# Side-chain swaps in a minibinder against a Takahashivirus HNH endonuclease

The target was an HNH endonuclease from Takahashivirus, possibly just one domain of it.

Target sequence: MGKIIAEHIDRTTLKESVLIPEHEERKESSTFRKSKKRLKEDGHYKCWICENTEHLEVHHFLCSWSMQNVCDYDKLKELVELFDIYGYGKKLNEVPITTVDDIRNLIVLCLKHHRQTFTGIHELTFPTWILQKVTKTDREVVIDEDAV

Starting minibinder: SLKELFDRVVERIGDPEAAKELRDAFDEFAEVKNENGEELQRAALTLLILVHMILKENGLLGDFEFPNDESGEVYQFLDELFDLLIDILEENQ

Structure prediction before any mutation:
Amino acid sequence: MGKIIAEHIDRTTLKESVLIPEHEERKESSTFRKSKKRLKEDGHYKCWICENTEHLEVHHFLCSWSMQNVCDYDKLKELVELFDIYGYGKKLNEVPITTVDDIRNLIVLCLKHHRQTFTGIHELTFPTWILQKVTKTDREVVIDEDAV
Amino acid sequence: SLKELFDRVVERIGDPEAAKELRDAFDEFAEVKNENGEELQRAALTLLILVHMILKENGLLGDFEFPNDESGEVYQFLDELFDLLIDILEENQ
Repeated sequence: MGKIIAEHIDRTTLKESVLIPEHEERKESSTFRKSKKRLKEDGHYKCWICENTEHLEVHHFLCSWSMQNVCDYDKLKELVELFDIYGYGKKLNEVPITTVDDIRNLIVLCLKHHRQTFTGIHELTFPTWILQKVTKTDREVVIDEDAV
Repeated sequence: SLKELFDRVVERIGDPEAAKELRDAFDEFAEVKNENGEELQRAALTLLILVHMILKENGLLGDFEFPNDESGEVYQFLDELFDLLIDILEENQ
């Protein structure tokens, strides 16, 4: 078991913040490595935005590593298979999603199309309202400071 | 309209290369309305990813408001784009 990052708040605006739950520090899982290998074998190891093949990284698409413990994986599956950016949703429709490292939740981006300088968070971060669409029903992760 | 909201969001971006990249992505999205779903999906998703990433890089994501808040034009644009993208994806299933 790796180091634990405690529950904390990530401030996004003066009025909104994201509650980041307790989670393990990011390590490459066997699932992530298998997913990356399949992306390479299938010809997807290029920037999804610009097709540049240099300085590539594989990132979480709709649910980040830091949010994994509050993720509703059925909701995640529904959304990532709707987007189906590489077509794996159609191929794996009957297979449940059980980790944010599932290939259906991954996207390949180059340096230009992914920020290099983030710390502690390894994700393509869509707007905070998307986080509510993939989190467990009883967990509120977007906090309105004016409401507190 | 979505275009009017987009134009106002882009005006907040001080980096002309980033602003140009967003405008090019929006134009590509607008040009593929009559294409099959895959081309439209890719253009719409590209626009969504670029808008989010560039707004984050320029500190504008911190301006999110609830939909009924008049200061929330960035949020309104992203919400409308996301809803449009979902509608497109559902129609192309």

All structures and binding outcomes here were computed, and none was measured.

## 1. L60G

Following L60G, the complex was predicted to be more stable, making this candidate the current lead. Neither leucine nor glycine at this loop position kept a target contact. The binder shifted, however, bringing its Leu45, Leu50 and Tyr75 against target Phe126, His113 and Glu16, respectively. Glycine's flexibility may have allowed that repositioning.

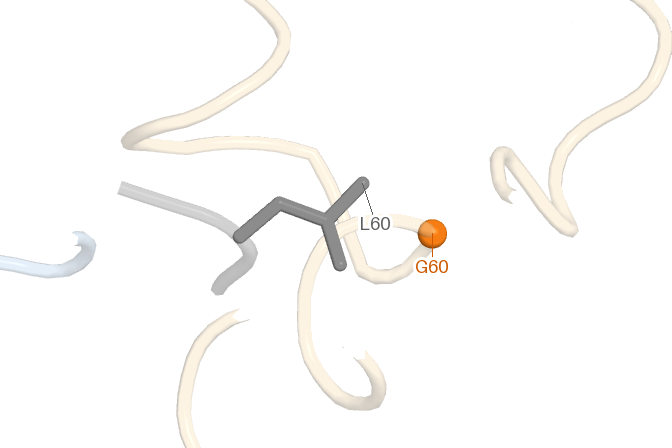
L60G, with the old binder overlaid on the new pose, the old side chain gray and the new residue orange; no target residue (blue in close-ups) is near enough to draw. Throughout, dashed lines are the polar contacts of just the one model drawn; some don't hold up in repeat predictions, and the text doesn't count them.

## 2. T46K

With T46K present, the binder's modelled hold tightened, and the swap was kept. Lysine in helix 3 lay against target Ile49, as threonine had, so direct contacts did not explain the gain. Elsewhere, binder Lys56 reached target Phe118 and His122, while some helix 4 packing was lost.

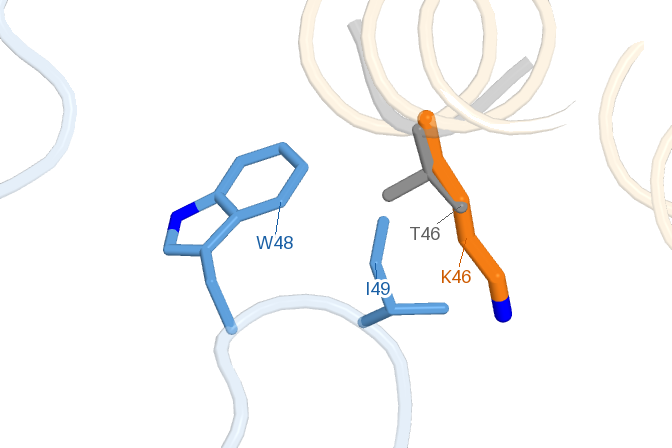
T46K beside target Trp48 and Ile49.

## 3. H52D and G59Q

The H52D/G59Q candidate's predicted affinity was higher, and both swaps carried forward. In helix 3, aspartate gave up histidine's hydrogen bonds to the backbone of target Leu124 and Phe126 but stayed against Phe126 and Pro127. Binder Lys56 now bonded to that Phe126 backbone. In the following loop, Gln59 met target Thr12 and Thr13 and hydrogen-bonded to Arg11's backbone, where glycine had only grazed Thr13. Neither swap could be credited alone.

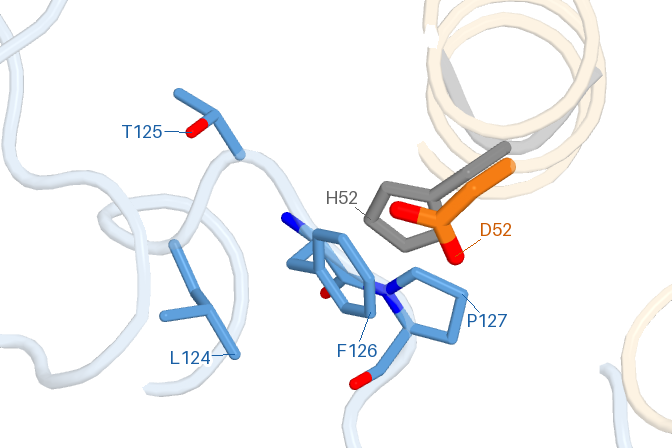
H52D beside target Leu124, Thr125, Phe126 and Pro127.

## 4. P67R

After P67R, the modelled complex was less stable, so the current lead stood. The loop proline had no lasting contact, and arginine only brushed target Lys15. Binder Gln59 lost its bond to target Arg11, though other contacts formed. Losing proline's rigidity, or placing a positive charge near a lysine, may have hurt.

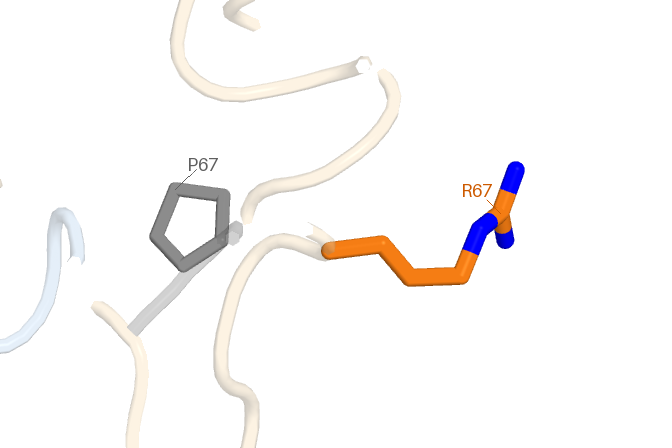
P67R, with the old binder overlaid on the new pose and no target residue close enough to draw.

## 5. Q93K

With Q93K in place, the predicted hold stayed about the same, and the swap was not kept. The binder's terminal glutamine had rested on target Leu82, which lysine scarcely reached, suggesting this contact mattered little. Binder Gln59 again lost its bond to target Arg11, so that loss alone was unlikely to explain the P67R result.

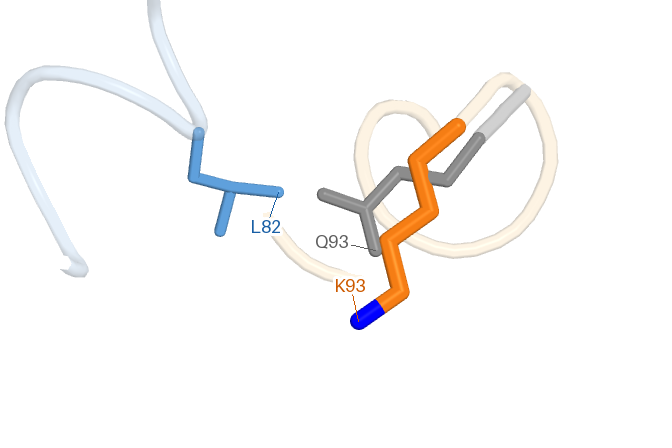
Q93K beside target Leu82.

## 6. A18D, E57A and E73P

For the A18D/E57A/E73P candidate, computed affinity was higher, and it became the current lead. Asp18 in helix 2 formed a salt bridge with target Arg115, where alanine had made no contact. Ala57 in helix 3 gave up glutamate's packing and backbone hydrogen bond with that same arginine, which binder Met53 now touched. Position 73 in helix 4 contacted nothing before or after. The new charge pair was a plausible contributor, but was not tested alone.

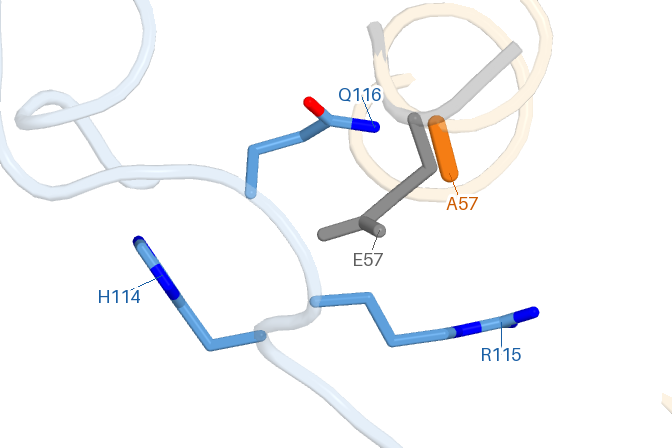
E57A beside target His114, Arg115 and Gln116.

## 7. I49L, K56A and N68Y

Following I49L, K56A and N68Y, predicted stability fell sharply, and all were dropped. Binder Leu49 kept isoleucine's contacts with target Trp48 and Ile49 and added Phe126. In the loop, Tyr68 met target Thr13 and Leu14 and made a backbone bond with Lys15, which asparagine had only skimmed. Ala56 touched target Phe118 but lost lysine's hydrogen bonds to the Leu124 and Phe126 backbone. That loss was the likeliest suspect, though unproven.

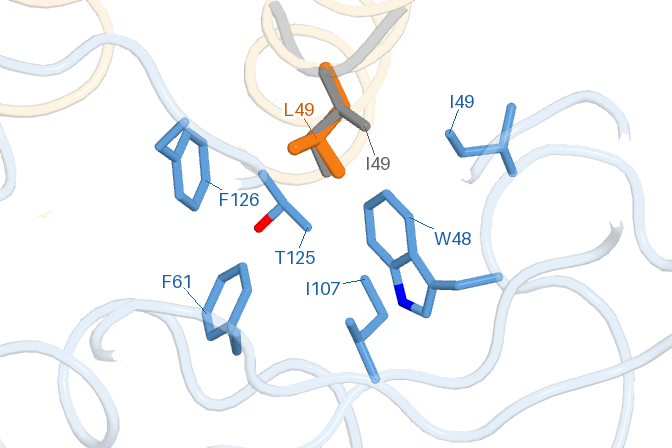
I49L among target Trp48, Ile49, Phe61, Ile107, Thr125 and Phe126.

## 8. K46E

With K46E present, the modelled hold loosened greatly, and lysine stayed. By now it lay across target Trp48 and Ile49, whereas glutamate reached only Ile49. A new salt bridge between binder Glu21 and target Lys112 did not compensate. Since lysine had also beaten threonine, this site seemed to prefer a long, positive side chain.

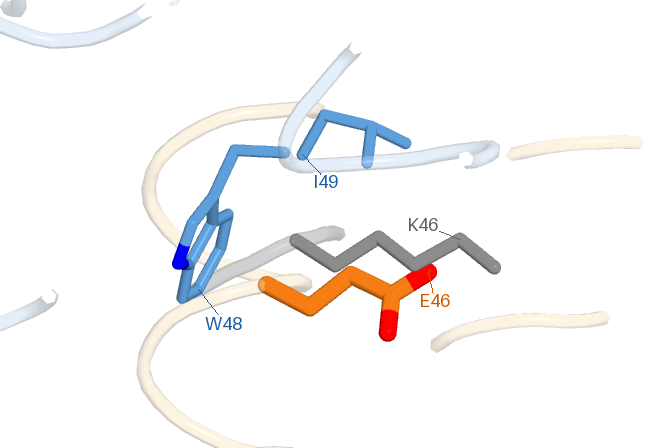
K46E beside target Trp48 and Ile49.

## 9. L45V

The L45V candidate's expected affinity was lower than the current lead's. Leucine in helix 3 touched target Trp48, Phe61 and Phe83, and valine lost Phe61. The shorter side chain probably underfilled this aromatic pocket, and valine also suits helices less well.

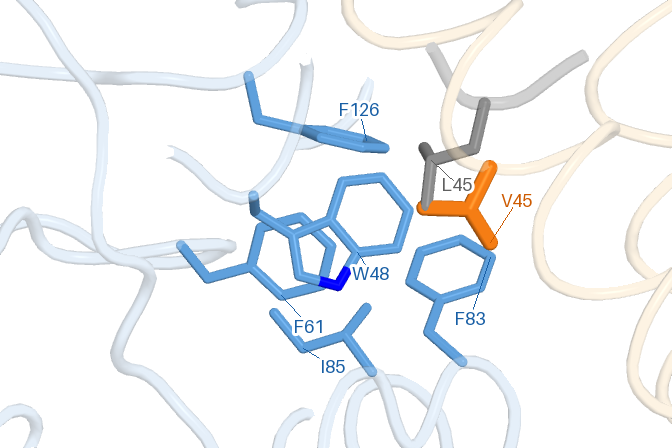
L45V among target Trp48, Phe61, Phe83, Ile85 and Phe126.

## 10. E21H, Q59W and L85S

After E21H, Q59W and L85S, the complex was predicted to be far less stable, and the current lead remained. The binder took a different pose. His21 in helix 2 touched target Ile49 instead of making glutamate's hydrogen bond to His113. Trp59 lost glutamine's contacts with target Arg11 and Thr13, and polar Ser85 in helix 4 lost leucine's hydrophobic contact with target Phe83. Any of these could have contributed.

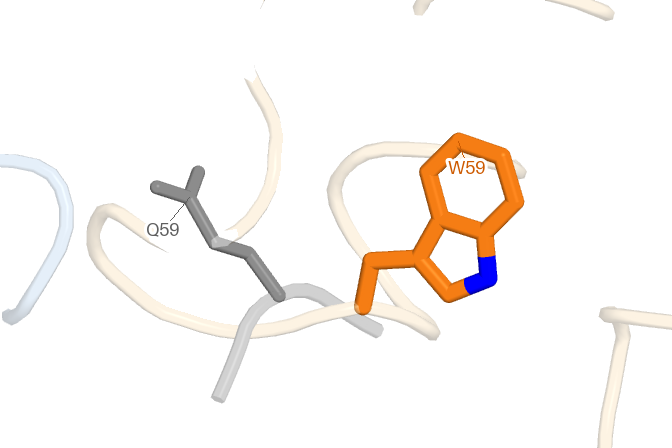
Q59W, with the old binder overlaid on the new pose and no target residue close enough to draw.

## 11. E21A and K56L

With E21A and K56L together, the predicted hold weakened greatly, and neither was kept. The pose shifted, Ala21 lost the bond to target His113, and Leu56 lay against target Thr13 instead of bonding to the Leu124 and Phe126 backbone. Neither new side chain could hydrogen-bond. Every candidate replacing binder Glu21 or Lys56 fared badly, though always with other swaps alongside.

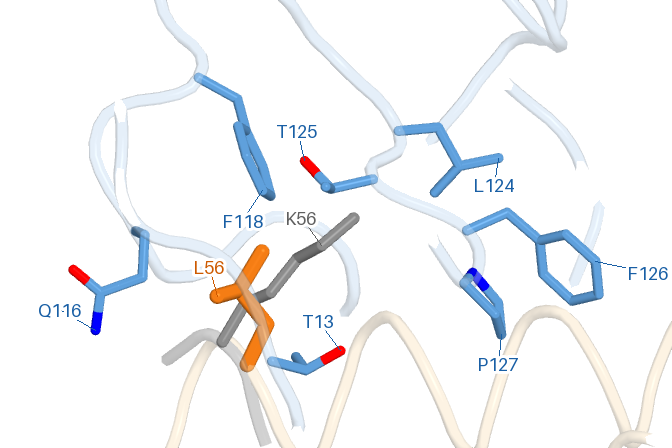
K56L near target Thr13, Gln116, Phe118 and Leu124 through Pro127.

## 12. D52Q

Modelled affinity for the D52Q candidate was lower, so aspartate stayed. It had rested on target Pro127, while glutamine leaned on Phe126, which binder Phe82 no longer touched. A short, acidic residue may have fitted this spot better, although the contacts did not settle why.

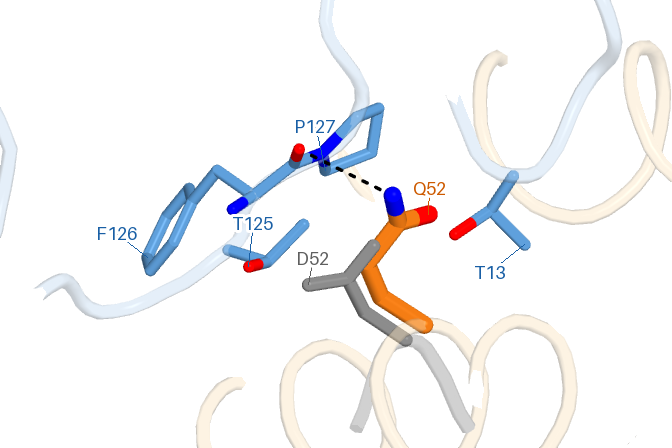
D52Q near target Thr13, Thr125, Phe126 and Pro127.

## 13. A57E

Following A57E, the computed complex was less stable, and alanine was retained. Glutamate regained its contact with target Arg115, where alanine had none, yet did worse. This reversal isolated position 57 and suggested that E57A had helped earlier. With binder Asp18 already pairing with the arginine, another acid nearby may have competed.

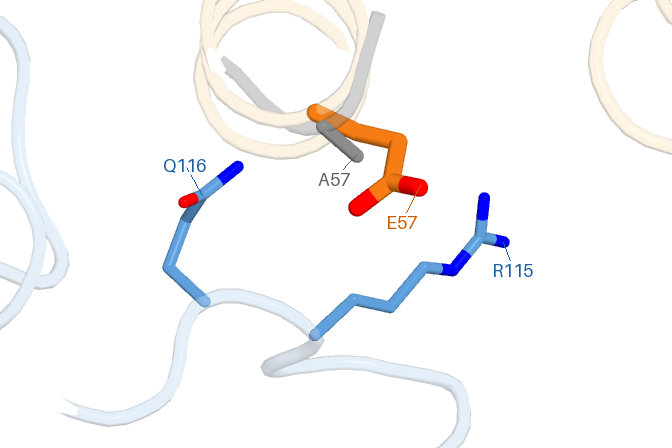
A57E beside target Arg115 and Gln116.

## 14. D18I, K46N and E90D

With D18I, K46N and E90D present, the predicted hold was far looser, and the candidate was dropped. No reliable binding arrangement emerged, so new contacts could not be read. In the current lead, binder Asp18 paired with target Arg115, Lys46 covered target Trp48 and Ile49, and Glu90 touched target Leu82. Losing the charges at 18 and 46 plausibly mattered, but the blame could not be divided.

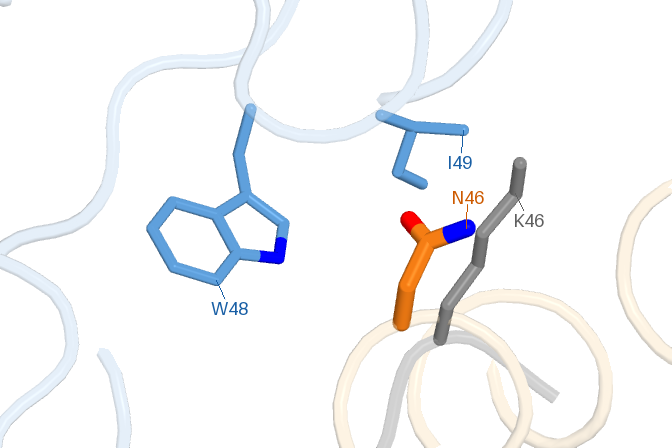
K46N beside target Trp48 and Ile49.

## 15. R42E and Q93K

The R42E/Q93K candidate's predicted affinity roughly matched the current lead's, which stayed. Glu42 in helix 3 still lay on target Trp48 but lost arginine's hydrogen bond to its backbone, and Lys93 again only grazed target Leu82. Since Q93K alone had changed little, position 42 apparently tolerated charge reversal, unlike position 46.

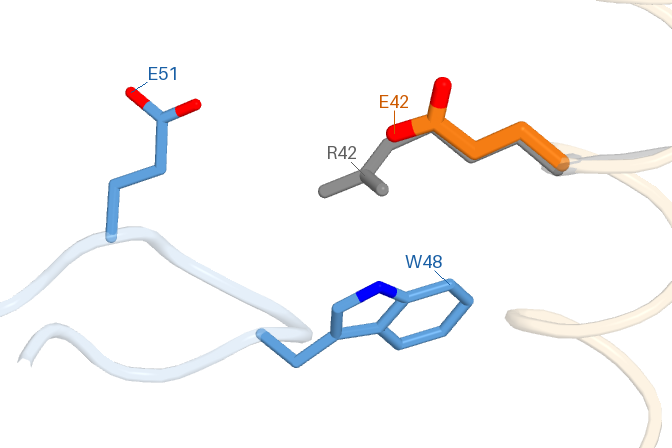
R42E beside target Trp48 and Glu51.

## 16. F66N and L89A

Following F66N and L89A, the complex was predicted to be more stable, and both were kept. In the loop, phenylalanine had brushed target Thr13, while asparagine brushed Leu14 and Lys15. Ala89 in helix 4 kept leucine's contact with target Leu82 but lost Phe83. The binder shifted: its Gln41 bonded to target Phe83's backbone, and its Pro67 and Asn68 reached target Glu16 and Val142. Trimming bulk may have let it settle, though neither swap was isolated.

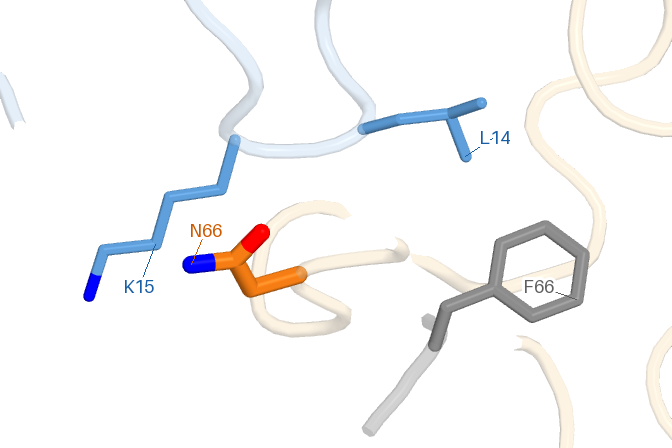
F66N beside target Leu14 and Lys15, with the old binder overlaid on the new pose.

## What the predictions favored

The best design carried A18D, T46K, H52D, E57A, G59Q, L60G, F66N, E73P and L89A. It was predicted to bind far better than the start, with a confidently modelled interface.

Final sequence: SLKELFDRVVERIGDPEDAKELRDAFDEFAEVKNENGEELQRAALKLLILVDMILKANQGLGDFENPNDESGPVYQFLDELFDLLIDIAEENQ

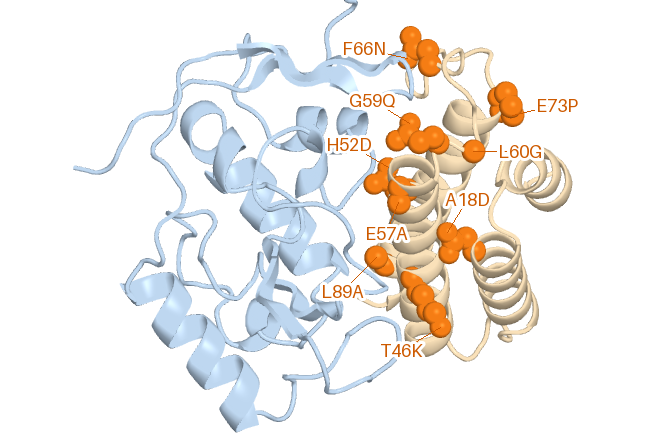
The final complex, with the target pale blue, the binder pale orange and changed side chains as orange spheres.

The predictions favored hydrophobic cover from two helices. In helix 3, binder Leu45, Leu48 and Ile49 covered target Trp48, Ile49, Phe61, Phe126 and Pro127. In helix 4, binder Leu78, Phe82, Leu85 and Ile86 covered the patch around target Leu82, Phe83 and Trp129, though these positions were mostly untested.

Around that core, single swaps supported lysine at binder position 46, aspartate at 52, alanine at 57, glycine at 60 and proline at 67. Combined swaps pointed, less firmly, to Asp18 for target Arg115, Glu21 for target His113 and Lys56 for the target backbone at Phe126. Positions 42 and 93 looked tolerant. The changes to avoid were shortening Leu45, placing glutamate at 46 or 57, and stripping the hydrogen-bonding side chains from 21 and 56.